A leucine in a loop near the target's C-terminus was the most distinctive residue of this site: a greasy side chain set between a lysine and an aspartate, beside a surface formed by helices. The target was a RiboL-PSP-HEPN domain-containing protein from Pseudomonadota, possibly one domain of it, and the binder was a nanobody. All structures and outcomes here were predicted by a model, and none was checked by experiment.

Target sequence: MISIDKFSTTLLEEAKRFLEKATETTDQTSATAYCHASLLLGFSSLEAHMNALADELGMREGLDTLEKSILQEKDFILRKGAFELKKELKMYRLEDRLLFLFARFSNGVEPTTHIWWGELKGGMDLRNRLVHPKDPLQLTPAETAKAMTAIIECLNALFMAIFKRPHPSYNRKLDSMLTF

Starting nanobody, numbered sequentially rather than by an antibody scheme: QVQLQESGGGLVQPGGSLRLSCAASGLPISRYTIGWFRQAPGKEREFVAMINWIDGKTDYADSVKGRFTISRDNGKNTVYLQMDSLKPEDTAVYYCAAERPSYYYSPDPSEYDSWGQGTQVTVSS

That leucine was L174. The nanobody's CDR3 ran along its loop and onto the helices, CDR2 covered a nonpolar patch, and CDR1 met a pair of glutamates. Each trial altered the parent sequence, meaning the best design so far, and was compared with it.

Trial 1 made the CDR3 change Y103P, which was predicted to bind worse. Proline still lay against the target's A145, K146 and T149, but the backbone hydrogen bond to T149 disappeared, plausibly because proline has no amide hydrogen to donate. The neighbors suffered too: binder S102 left target K173, and binder Y104 lost its hydrogen bond to target E119.

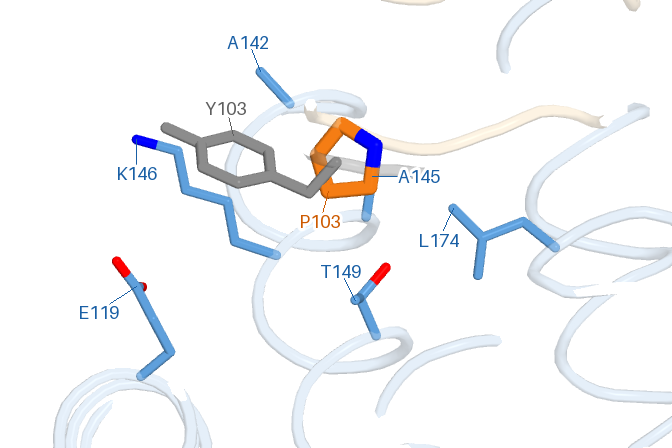
Y103P near A145, K146 and T149, with the old side chain gray, the new one orange and target residues blue. Dashes in these pictures mark polar contacts in a single prediction; the description keeps to bonds found in a majority of the models.

Trial 2 combined R31W in CDR1 with W53L in CDR2 and was strongly disfavored by the calculation. R31 had formed salt bridges with target E20 and E24, while W53 had rested on target L19 and L174. The variant could not be placed reliably on the target. Either the missing charge or the smaller hydrophobic side chain could have been responsible.

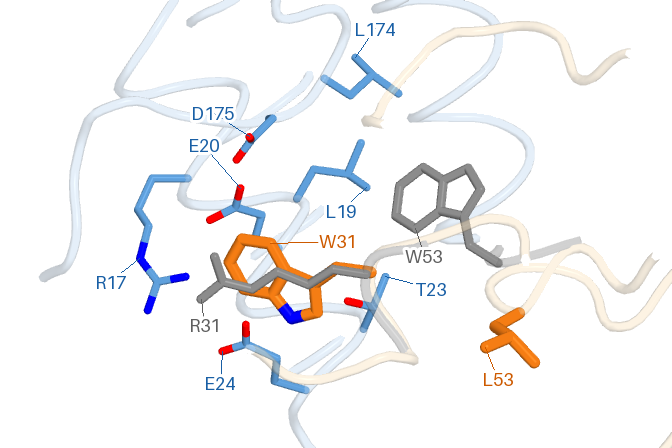
R31W and W53L, laid onto the parent's pose, near L19, E20, E24 and L174.

In trial 3, P101N in CDR3 was predicted to be very damaging. P101 had nestled against target L174 and D175 and made a backbone-to-backbone hydrogen bond with L174. With asparagine, no dependable binding arrangement emerged. Proline's ring restricts the backbone, so it probably held the loop in shape for that bond.

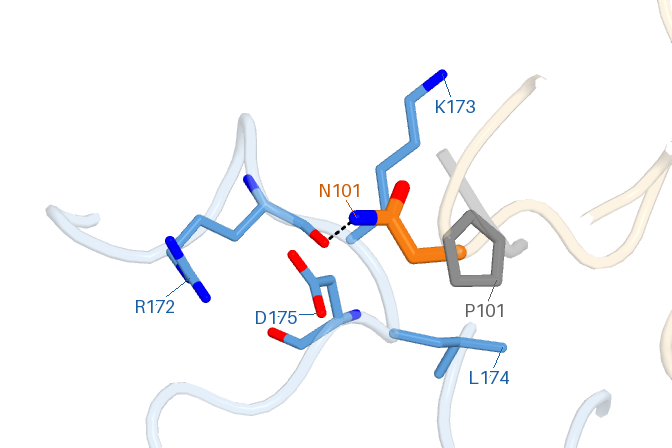
P101N beside the target's R172, K173, L174 and D175.

Trial 4 tested R31N alone, and the result was far inferior by the score. The model no longer settled on a pose. Asparagine is short and neutral, so it presumably could not replace arginine's salt bridges to target E20 and E24, which seemed to outweigh any repulsion from the target's nearby R17.

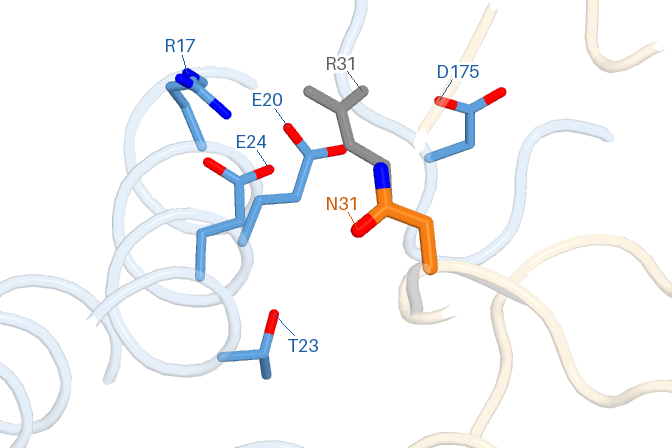
R31N, overlaid on the parent's pose, near R17, E20 and E24.

Trial 5 paired I54S in CDR2 with Y104L in CDR3 and was predicted to bind much worse. I54 had covered the target's nonpolar P141, A142 and A145. Y104 had touched target E119 and T149 and hydrogen-bonded to E119. Serine offers little hydrophobic surface and leucine has no hydroxyl, but the variant's position was too uncertain to show which loss mattered.

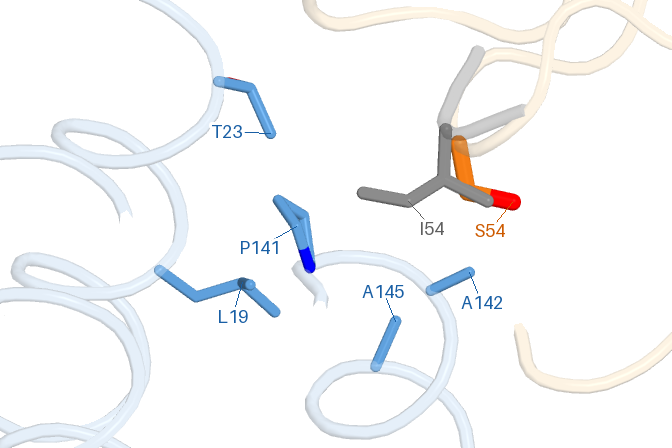
I54S, overlaid on the parent's pose, near P141, A142 and A145.

Trial 6 introduced S102Y in CDR3, a change predicted to be advantageous. Serine had touched only target K173. Tyrosine reached T149, I152, E153 and L174 as well, and hydrogen-bonded to E153. Its ring apparently bridged helix and loop, with a polar tip suited to the acid. Binder R100 also gained contact with K173, although binder E99 and E111 lost their salt bridges to that lysine. This design became the parent sequence.

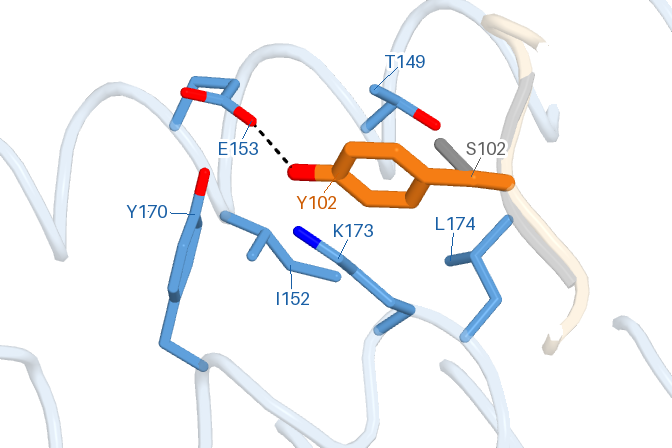
S102Y among T149, I152, E153, K173 and L174.

In trial 7, P101S and Y102N together were heavily disfavored by the calculation. No credible complex was found. The pair removed both the rigid proline at target L174 and the ring that reached target I152 and E153, so the cost could not be divided between them.

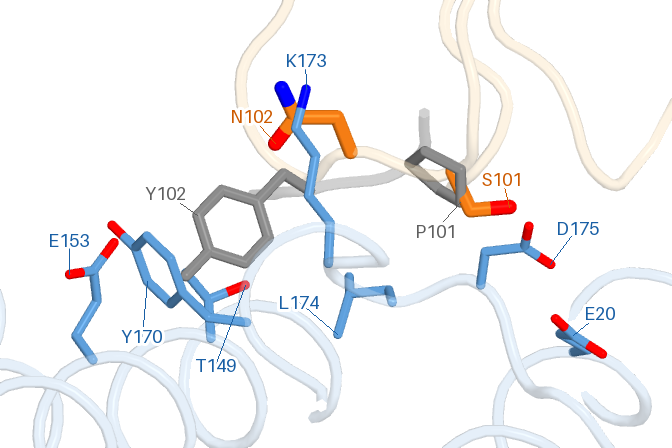
P101S and Y102N near T149, E153, L174 and D175.

Trial 8 tried Y102Q, for which much weaker binding was predicted. Of tyrosine's target partners, glutamine kept only K173, and a new contact between binder Y103 and target A142 did not compensate. Glutamine can form hydrogen bonds, but it made none to E153 here, suggesting that polarity needed the ring's reach and shape.

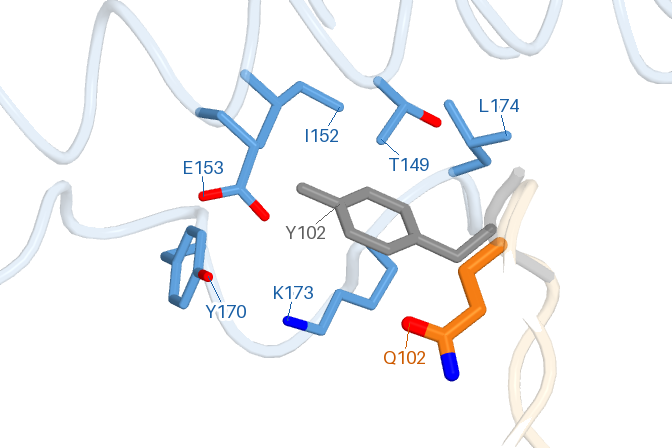
Y102Q with T149, I152, E153 and K173.

Trial 9 joined Y102L to Y104G and proved far inferior by the score. The placement of the binder became unreliable. Neither new residue could offer the hydroxyl that the tyrosines had presented to target E153 and E119, and glycine has no side chain to pack. The pair did not reveal how leucine alone would fare.

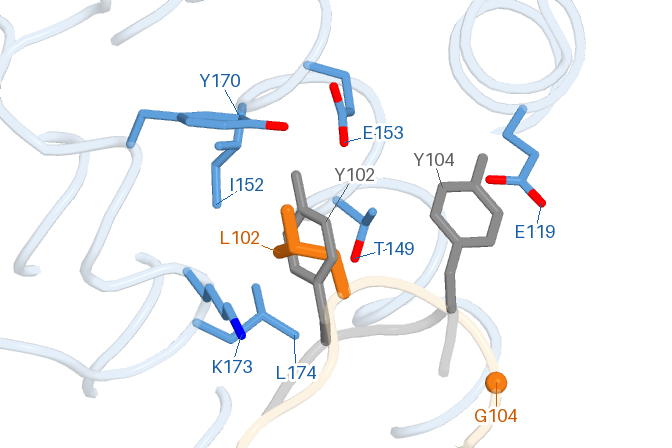
Y102L and Y104G near E119, T149, I152 and E153.

Trial 10 combined W53L with R100N in CDR3, and the pair was predicted to be severely damaging. In the parent sequence, R100 hydrogen-bonded to the backbone of target N171 and lay along R172 and K173. Shortening it while shrinking W53's cover of target L19 and L174 left no trustworthy pose, and neither change could be singled out.

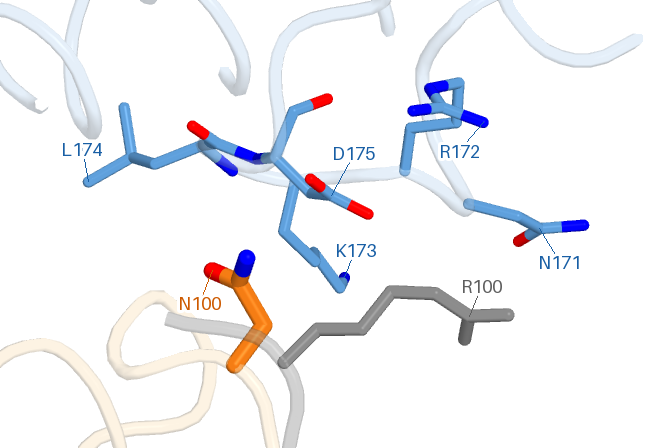
R100N, laid onto the parent's pose, near N171, R172 and K173.

With Y102R, trial 11 was predicted to bind far worse. Arginine touched only target K173, placing like charges together, and formed no salt bridge with E153. Binder E99 and E111 regained their salt bridges to K173, and binder R100 touched target D175. These gains apparently counted for less than the tyrosine's fit.

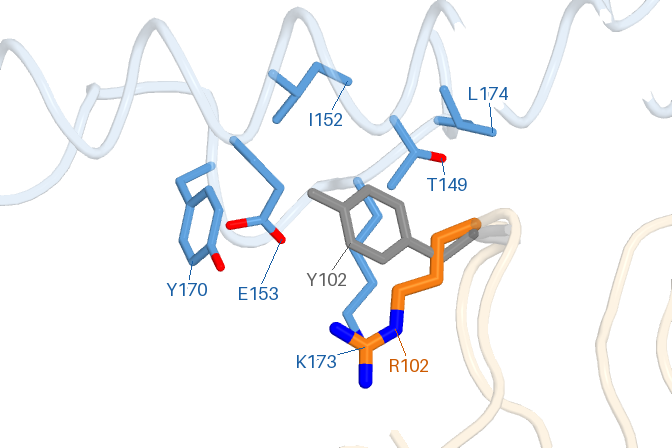
Y102R with I152, E153, K173 and L174.

Trial 12 made P101W and Y102R together, which the calculation strongly disfavored. Unlike Y102R alone, this variant had no convincing pose. That hinted at a further cost from replacing the compact proline beside target L174 and D175 with a bulky residue that restrains the backbone less.

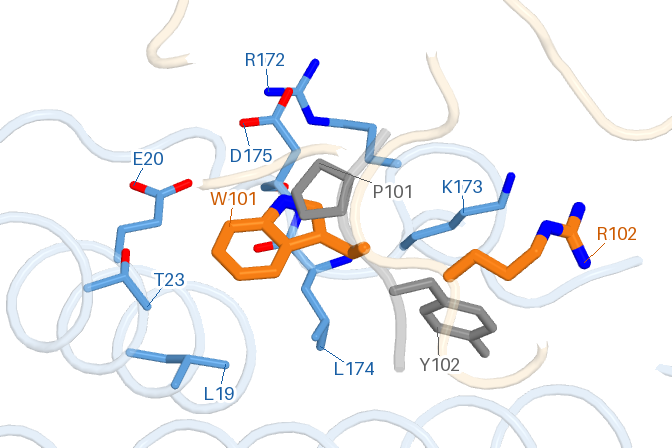
P101W and Y102R near K173, L174 and D175.

In trial 13, Y102E came out far inferior by the score. An acid might in principle pair with target K173, but the model could not place this binder with confidence. Glutamate lacks the ring that had covered target I152 and L174, and it may also have been repelled by E153.

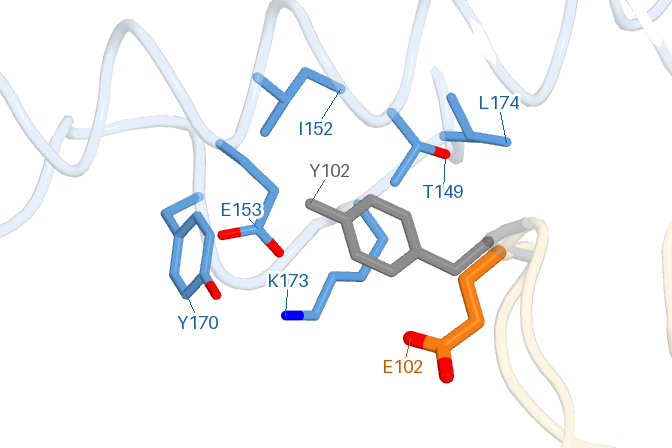
Y102E with I152, E153, K173 and L174.

Trial 14 paired G56S in CDR2 with P107T in CDR3 and was predicted to bind better. Neither position touched the target consistently before or after, so the contacts did not explain the gain. An effect on loop shape was possible, but neither change was tested alone. Both were carried into the new parent sequence.

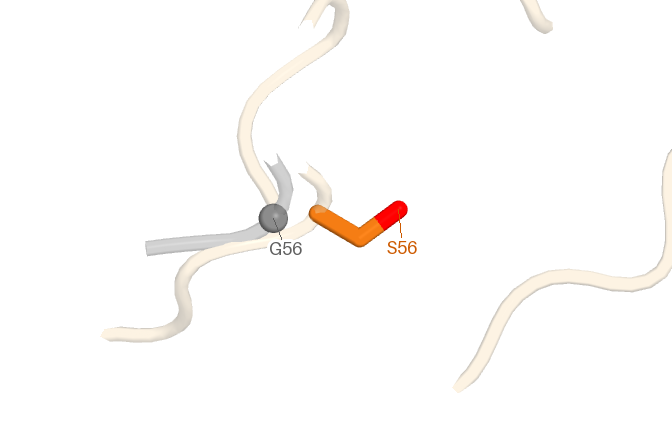
G56S, with no target residue close enough to be drawn.

Trial 15 combined S30Y in CDR1 with Y103W and was sharply disfavored by the calculation. Position 30 only grazed target T23 with either residue. W103 kept the backbone hydrogen bond to target T149 and still touched K146, but traded A145 for A142. The binder shifted, and its W53 lost target L19. The larger ring may have displaced it, though S30Y could have contributed.

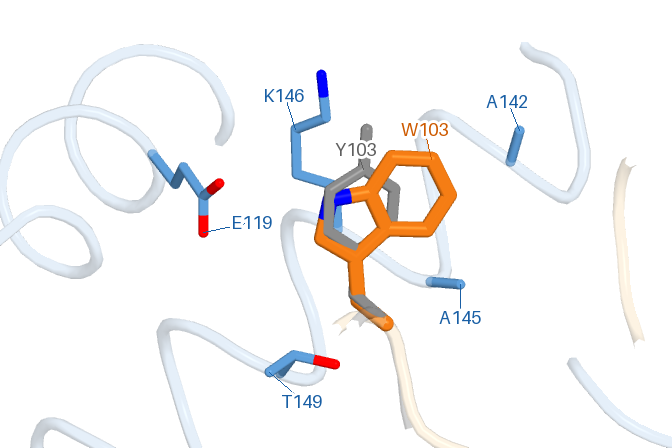
Y103W near A142, A145, K146 and T149.

Trial 16 reversed a charge with R100D, and binding was predicted to be much worse. No reliable pose remained, even though target R172 and K173 might seem to invite an acid. Arginine's value probably lay in its long side chain and its hydrogen bond to the backbone of target N171. Aspartate might also have been repelled by target D175.

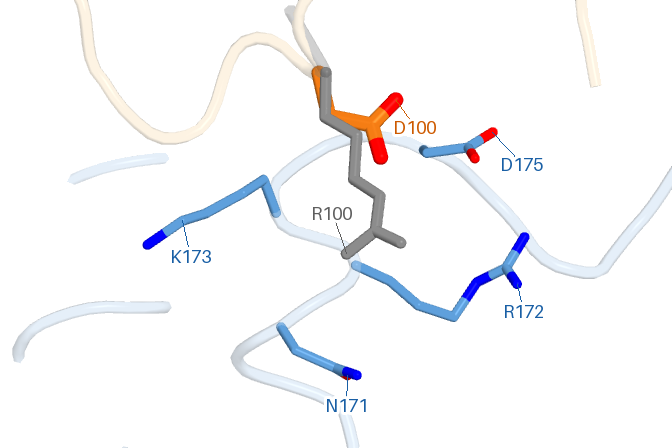
R100D, overlaid on the parent's pose, near N171, R172, K173 and D175.

Trial 17 made Y102T, a change predicted to be highly damaging. Threonine touched only target K173, and binder R100 came away from target R172 and K173. As with the original serine, a hydroxyl on a short side chain seemed unable to reach the helix.

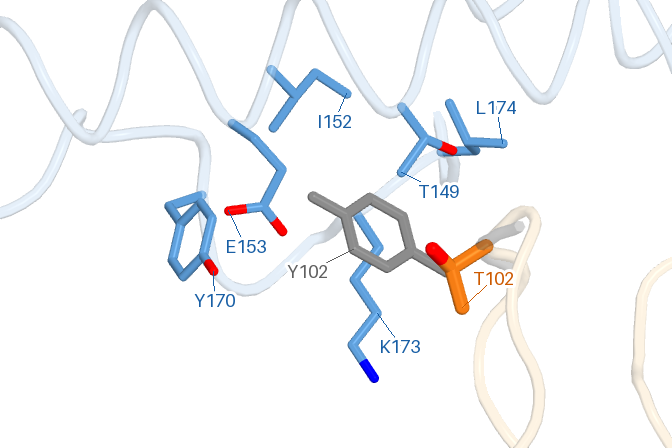
Y102T with T149, I152, E153 and K173.

The best design overall came from trial 14 and carried G56S, S102Y and P107T. It was predicted to bind far better than the starting nanobody, with moderate confidence in the modelled interface.

Final sequence: QVQLQESGGGLVQPGGSLRLSCAASGLPISRYTIGWFRQAPGKEREFVAMINWIDSKTDYADSVKGRFTISRDNGKNTVYLQMDSLKPEDTAVYYCAAERPYYYYSTDPSEYDSWGQGTQVTVSS

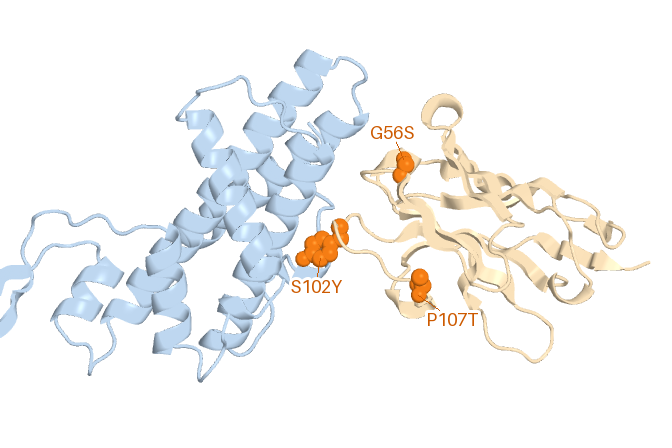
The final complex, with the target pale blue, the binder pale orange and the side chains that differ from the start as orange spheres.

For this target, the predictions favored a CDR3 with a long hydrogen-bond donor, arginine, at 100 beside the target's N171 to K173, a rigid proline at 101 against L174, and tyrosine at 102 spanning from that loop to I152 and E153. They also favored keeping binder Y103, with its backbone bond to target T149, and positively charged binder R31, facing target E20 and E24. Binder W53 and I54 supplied hydrophobic cover and Y104 a hydroxyl for target E119, though these were changed only in pairs. S56 and T107 helped as a pair, for reasons unknown. The changes to avoid, by these predictions, were neutralizing R31, making position 100 acidic, replacing P101, putting proline at 103, and exchanging Y102 for a small, flexible or charged side chain.